The binder, a nanobody, covers a patch of largely hydrophobic strands, bordered by loops with acidic and aromatic side chains, on a DUF4348 domain-containing protein from Prevotellaceae. Every structure and outcome here is a prediction, with no affinity measurement behind it.

Target: MTGKTTFYDFFKKFASDSCFQRKHILFPLKIIYEGYDYEETDSILHISKSDWIYTNFNDSIIDGQKIMLKVDTMTHTVILKGYDSGIYMKYLFKTDKRSWILFQIDDYSN

Starting binder: QVQLVESGGGLVQAGGSLRLSCAASGITLSRYYNGWYRQAPGKERELVAGISGGDGNTYYADSVKGRFTISRDNAKNTVYLQMNSLKPEDTAVYYCAAYRSLIRLPIYWGQGTQVTVSS

Here is the predicted structure of the unmutated complex.
Amino acid sequence: MTGKTTFYDFFKKFASDSCFQRKHILFPLKIIYEGYDYEETDSILHISKSDWIYTNFNDSIIDGQKIMLKVDTMTHTVILKGYDSGIYMKYLFKTDKRSWILFQIDDYSN
Amino acid sequence: QVQLVESGGGLVQAGGSLRLSCAASGITLSRYYNGWYRQAPGKERELVAGISGGDGNTYYADSVKGRFTISRDNAKNTVYLQMNSLKPEDTAVYYCAAYRSLIRLPIYWGQGTQVTVSS
Repeated sequence: MTGKTTFYDFFKKFASDSCFQRKHILFPLKIIYEGYDYEETDSILHISKSDWIYTNFNDSIIDGQKIMLKVDTMTHTVILKGYDSGIYMKYLFKTDKRSWILFQIDDYSN
Repeated sequence: QVQLVESGGGLVQAGGSLRLSCAASGITLSRYYNGWYRQAPGKERELVAGISGGDGNTYYADSVKGRFTISRDNAKNTVYLQMNSLKPEDTAVYYCAAYRSLIRLPIYWGQGTQVTVSS
């Protein structure tokens, strides 16, 4: 019996358990913006644990937007795409001890 | 150099109204999605109302639909939350936020303003 959780089983809990979600994020969390250039905003930002907002990845509507979710178990990446909006975000995970941790978000939204 | 400053909080009796304001400097609010979040003691911070940058589309949490209205005055670079028919469960610290993407990644936060609704 291994003590290591598969990414898929890890993400099922990460997706919908707020305490577990916050505990499995590397803070300060790096966010890379690949989209629109706006001179007032850096392309790389970091957010603190206190600024993290719980996200239920099982919801098909988040903040009023229809969302499609794809879990890529080969690259350990969770992709959120807007159904008819410009949302396009990648949540990047890596192994951490015998589990997983969210370490970066790449935001391609337009 | 970016500041979001909330005002308009306070103590109000149930059934009453308050209008929150969030004045921005250092950014142009209409180029961002703007939102009001709230956090009650012991609870997660939640999105209450949002307004899109370009087209002004609005979003409301189910718990406030029909009672709260978000709006933006681009000339004053200010976003508002009109809160009517207030209930004790609306008691929270209310935060103004600006974010580039629609999903839970606020870039800028205000300091918060307390709203207390007495029965």

Numbering runs sequentially along each chain, without an antibody scheme. All edits are in the binder, and each variant is compared with the running best.

## Glutamate at 32

What does Y to E at position 32 do to affinity? It lowers predicted affinity. In CDR1, the tyrosine rests against target Y38. Glutamate removes that ring and may repel nearby target E40, though the variant has no reliable pose to confirm this.

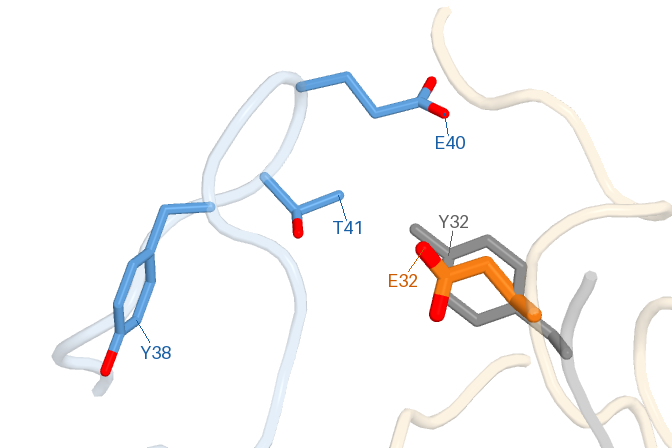
Y to E at position 32 near target Y38, E40 and T41, with the old side chain gray, the new orange and target residues blue. In every panel, a dashed line is a polar contact in that particular model; a bond that most other predictions lack is treated as absent in the text.

## Tryptophan at 108

Would Y to W at position 108 cost the binder grip? No, its modelled grip tightens, and this becomes the running best. The CDR3 tyrosine only grazes target E40, whereas the larger ring packs against target T41. Binder R100 also gains a hydrogen bond to the backbone of target Y36, so the benefit may be partly indirect.

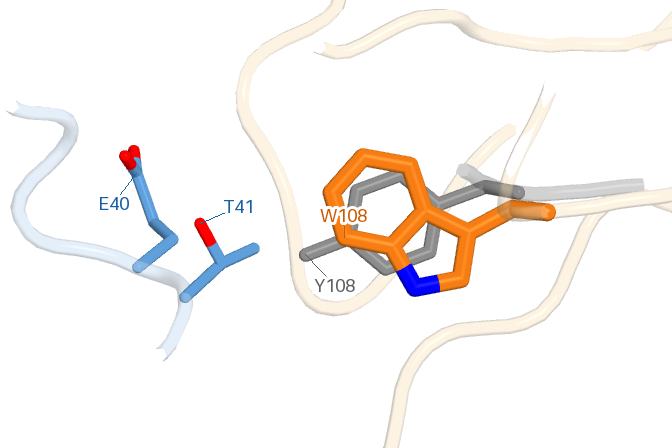
Y to W at position 108, with target E40 and T41.

## Isoleucine at 100

Can we order R to I at position 100 without worrying about binding? No, predicted binding drops. Isoleucine keeps this CDR3 position against target Y33 and Y38, but loses arginine's hydrogen bonds to target T41 and the backbone of Y36 and D42. Those bonds may matter here, or isoleucine's branched shape may fit poorly.

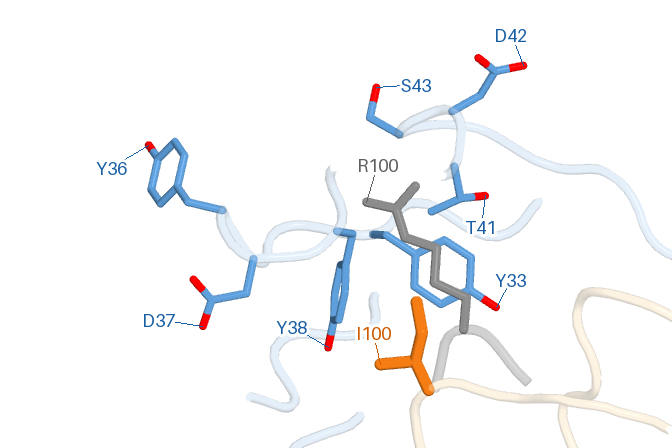
R to I at position 100, with target Y33, Y36, Y38, T41 and D42.

## Valine at 105

How does L to V at position 105 affect affinity? Predicted affinity falls. This CDR3 leucine nestles against target I31, M89 and I105. The shorter valine probably cannot reach them as well, although its placement is uncertain.

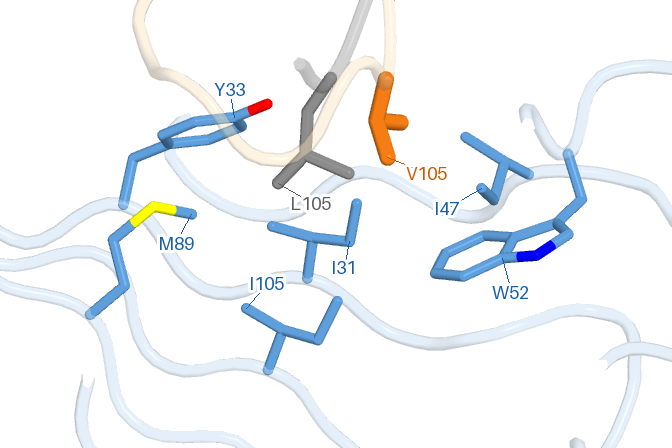
L to V at position 105, with target I31, M89 and I105.

## Serine at 102

Would L to S at position 102 loosen the binder's grip? No, the computed grip tightens, and serine is carried forward. Leucine lies against target G86, I87 and S109, while serine merely brushes target M89, D107 and S109. A smaller residue may let CDR3 settle, as its I103 now reaches target I67 and its R104 reaches target I62.

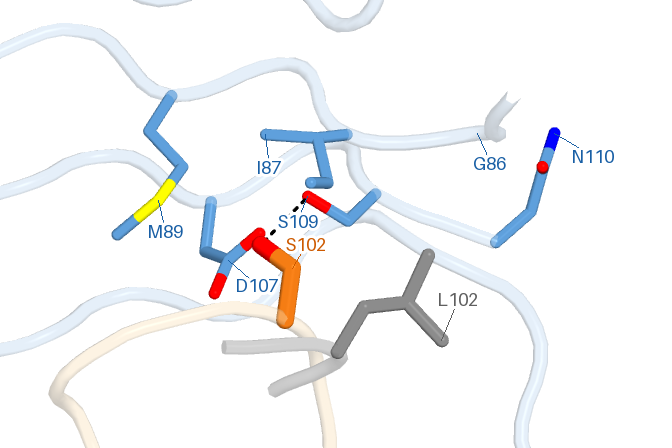
L to S at position 102, with target G86, I87, M89, D107 and S109.

## Lysine at 105

Is L to K at position 105 safe to order? No, predicted binding drops sharply. No dependable pose emerges, but placing a charge among target I31, M89 and I105 would plausibly cost more than shortening the side chain does.

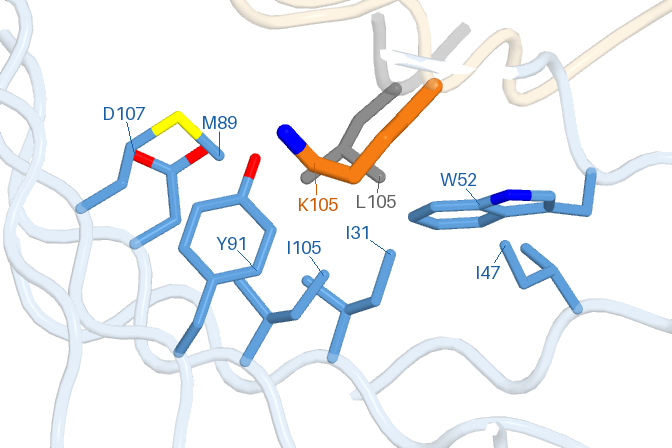
L to K at position 105, with target I31, M89 and I105.

## Methionine at 59

What does Y to M at position 59 do to affinity? It lowers computed affinity. The CDR2 tyrosine covers target D63 and G64, while methionine touches only D63. A flat ring probably suits the exposed backbone at glycine better than a flexible chain.

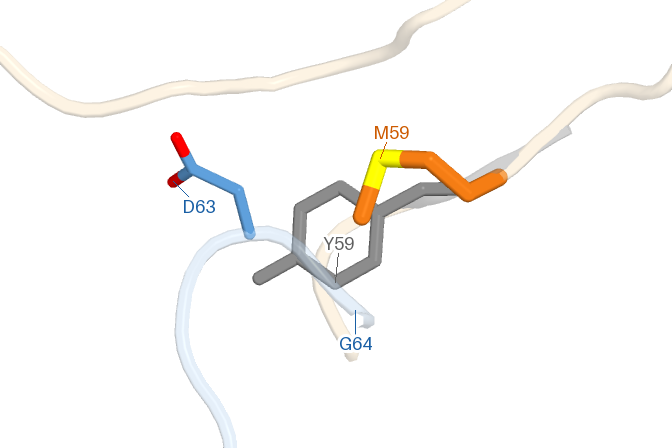
Y to M at position 59, with target D63 and G64.

## Positions 59, 104 and 105

Would Y to L at position 59, R to K at position 104 and L to D at position 105 together cost grip? Yes, the modelled grip loosens greatly. No pose is trustworthy, and no single edit can be blamed. The variant removes the ring over target G64, alters the residue paired with target D63, and brings charge to the hydrophobic patch.

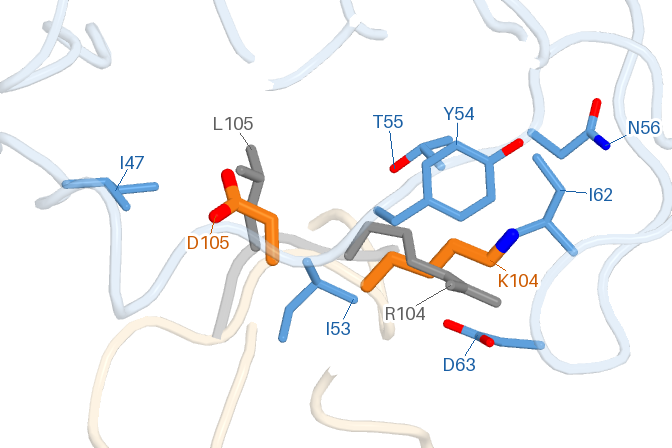
R to K at position 104 and L to D at position 105, laid onto the earlier design's pose, with target I47, I53, Y54 and D63.

## Positions 31, 102 and 107

Can we safely order R to K at position 31, S to Y at position 102 and I to T at position 107? No, predicted binding falls steeply. The CDR1 salt bridge moves from target E39 to E40, and tyrosine reaches target G86, I87 and N110. Threonine hydrogen-bonds to target Y33, where isoleucine packed. These reasonable-looking contacts do not explain the loss.

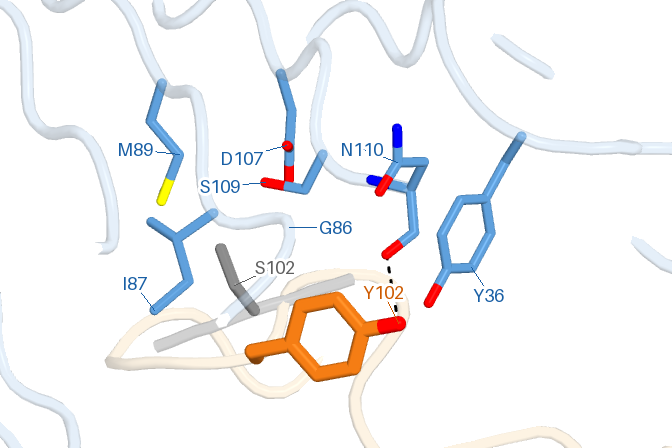
S to Y at position 102, with target G86, I87 and N110.

## Positions 31, 102 and 103

What do R to K at position 31, S to Y at position 102 and I to T at position 103 do to affinity? They greatly lower predicted affinity. Lysine pairs with target E39 and E40, and tyrosine meets target Q65. Threonine trades isoleucine's contacts with target I62, Q65, I67 and I87 for M89 alone. Lost hydrophobic packing may contribute, but the other two edits also appear in the preceding variant.

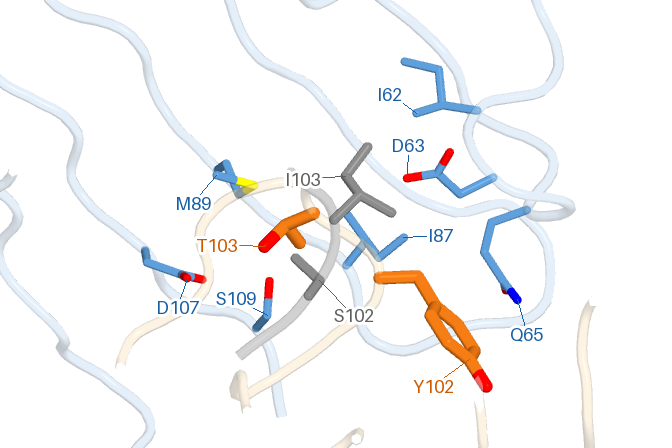
I to T at position 103 and S to Y at position 102, with target I62, Q65, I87 and M89.

## Aspartate at 59

Would Y to D at position 59 weaken the grip? Yes, the computed grip is far weaker. Aspartate makes no lasting target contact, abandoning D63 and G64. Like methionine it lacks the ring, and its charge probably adds repulsion from target D63.

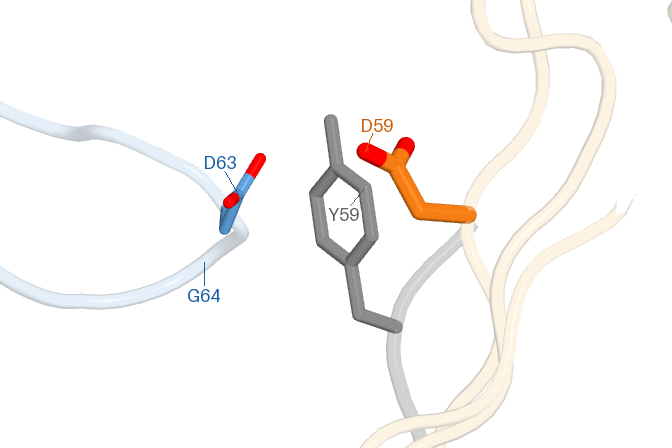
Y to D at position 59, with target D63 and G64.

## Aspartate at 104

Can we order R to D at position 104 without risking binding? No, binding is expected to drop. This CDR3 arginine forms a salt bridge with target D63 and a hydrogen bond to the backbone of target Y54. Aspartate loses both and sits near the like-charged D63, which its new hydrogen bond to target T55 apparently cannot offset.

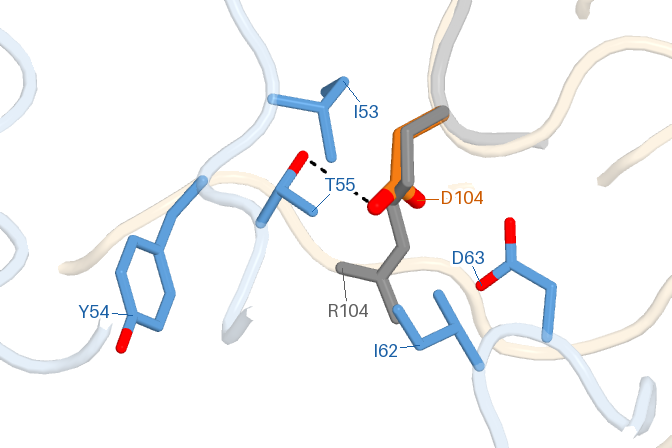
R to D at position 104, with target I53, Y54, T55 and D63.

## Positions 101, 103 and 106

How do S to T at position 101, I to L at position 103 and P to V at position 106 change affinity? They raise predicted affinity, and all three join the running best. Threonine exchanges a hydrogen bond to target D107 for packing on target G86, S109 and N110. Leucine keeps isoleucine's partners and adds target L80, while valine, like proline, scarcely touches the target. CDR3 may fit more snugly, but this variant cannot apportion credit.

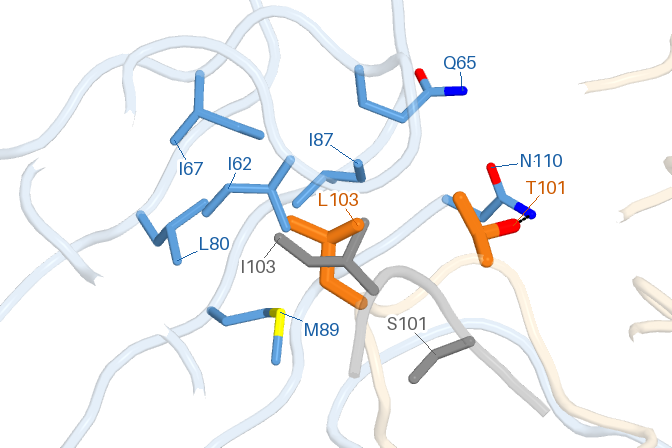
I to L at position 103 and S to T at position 101, with target I62, I67, L80, I87 and N110.

## Tyrosine at 108

Would W to Y at position 108 cost grip? Yes, the modelled grip loosens greatly. Tryptophan now packs on target E40, which tyrosine only skims, and binder Y32 loses its hydrogen bond to that residue. Both directions of this swap suggest that the larger ring supports this edge of the interface.

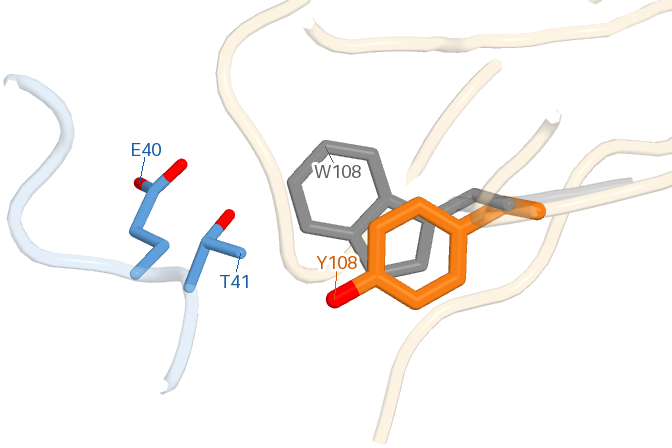
W to Y at position 108, with target E40 and T41.

## Tyrosine at 102

Is S to Y at position 102 safe to order alone? No, predicted binding falls sharply. In the running best, serine packs on target M89 and hydrogen-bonds to target D107. Tyrosine yields no convincing pose and is probably too bulky, which may also help explain both earlier variants containing it.

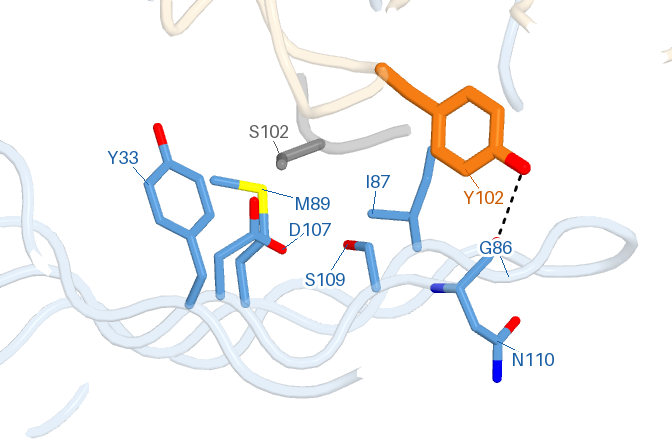
S to Y at position 102, with target M89, D107 and S109.

## Leucine at 100

What does R to L at position 100 do to affinity? Nothing meaningful; predicted affinity holds steady, and arginine stays. Leucine keeps the packing on target Y33 and Y38 but loses the hydrogen bond to the backbone of target Y36. That bond therefore seems dispensable here. Isoleucine's earlier loss may reflect its shape, or arginine's more extensive bonding in that design.

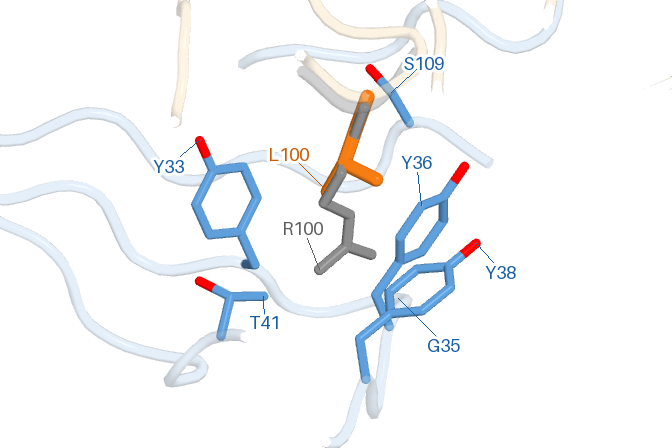
R to L at position 100, with target Y33, Y36 and Y38.

## Proline at 106

Would V to P at position 106 loosen the grip? Yes, the computed grip loosens, suggesting that valine contributes to the earlier three-edit gain. Both residues only brush the target around I53. However, binder L103 loses target Q65 and binder W108 loses target E40, so proline's rigid backbone may reshape CDR3.

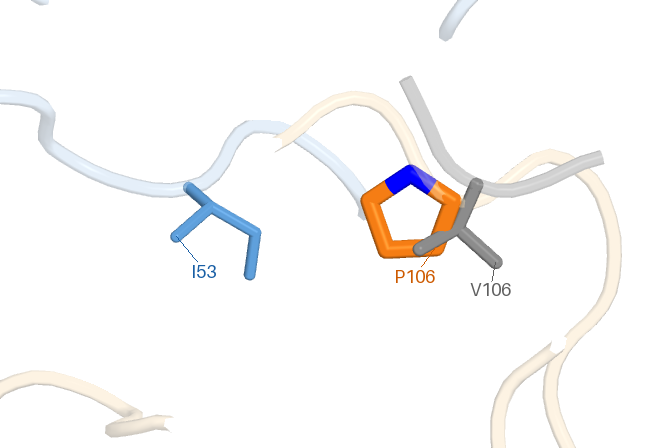
V to P at position 106, with target I53.

## Glutamate at 107

Can we order I to E at position 107 without worrying about binding? Yes, predicted binding improves, and glutamate is kept. Isoleucine rests on target T41, while glutamate hardly touches target Y33 and L45, so its own contacts do not explain the gain. The loop may shift helpfully, since binder L103 gains target M89 and binder L105 gains target I47, although other contacts disappear.

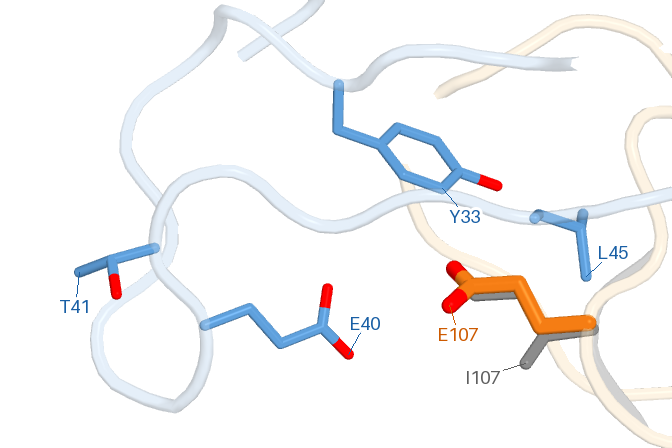
I to E at position 107, with target Y33, T41 and L45.

## What this target wants

The best design overall carries T101, S102, L103, V106, E107 and W108. It is predicted to bind far better than the start, with a confidently modelled interface.

Final binder: QVQLVESGGGLVQAGGSLRLSCAASGITLSRYYNGWYRQAPGKERELVAGISGGDGNTYYADSVKGRFTISRDNAKNTVYLQMNSLKPEDTAVYYCAAYRTSLRLVEWWGQGTQVTVSS

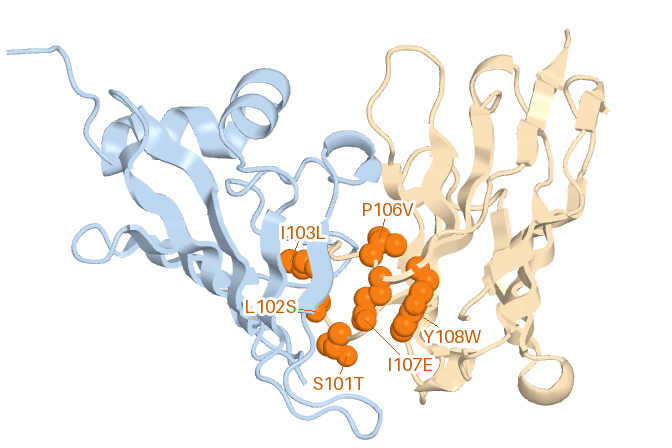
The whole final complex, with the target pale blue, the binder pale orange and side chains that differ from the start as orange spheres.

The predictions favor a hydrophobic CDR3 center, with binder L105 against target I31, I47, M89 and I105, and binder L103 against target I62, I67, I87 and M89. Beside target D63, they favor a positive arginine at binder position 104 and a tyrosine ring at 59. They also prefer a small polar serine at binder position 102, valine over proline at 106, and a large tryptophan at 108, although its direct contact fades in the final model. Binder position 100 accepts arginine or leucine against target Y33, and 107 does well with glutamate.

The predictions argue against shortening or charging binder position 105, adding bulk at 102, using isoleucine at 100, and placing acidic side chains at 32, 59 or 104, near the target's acidic loops.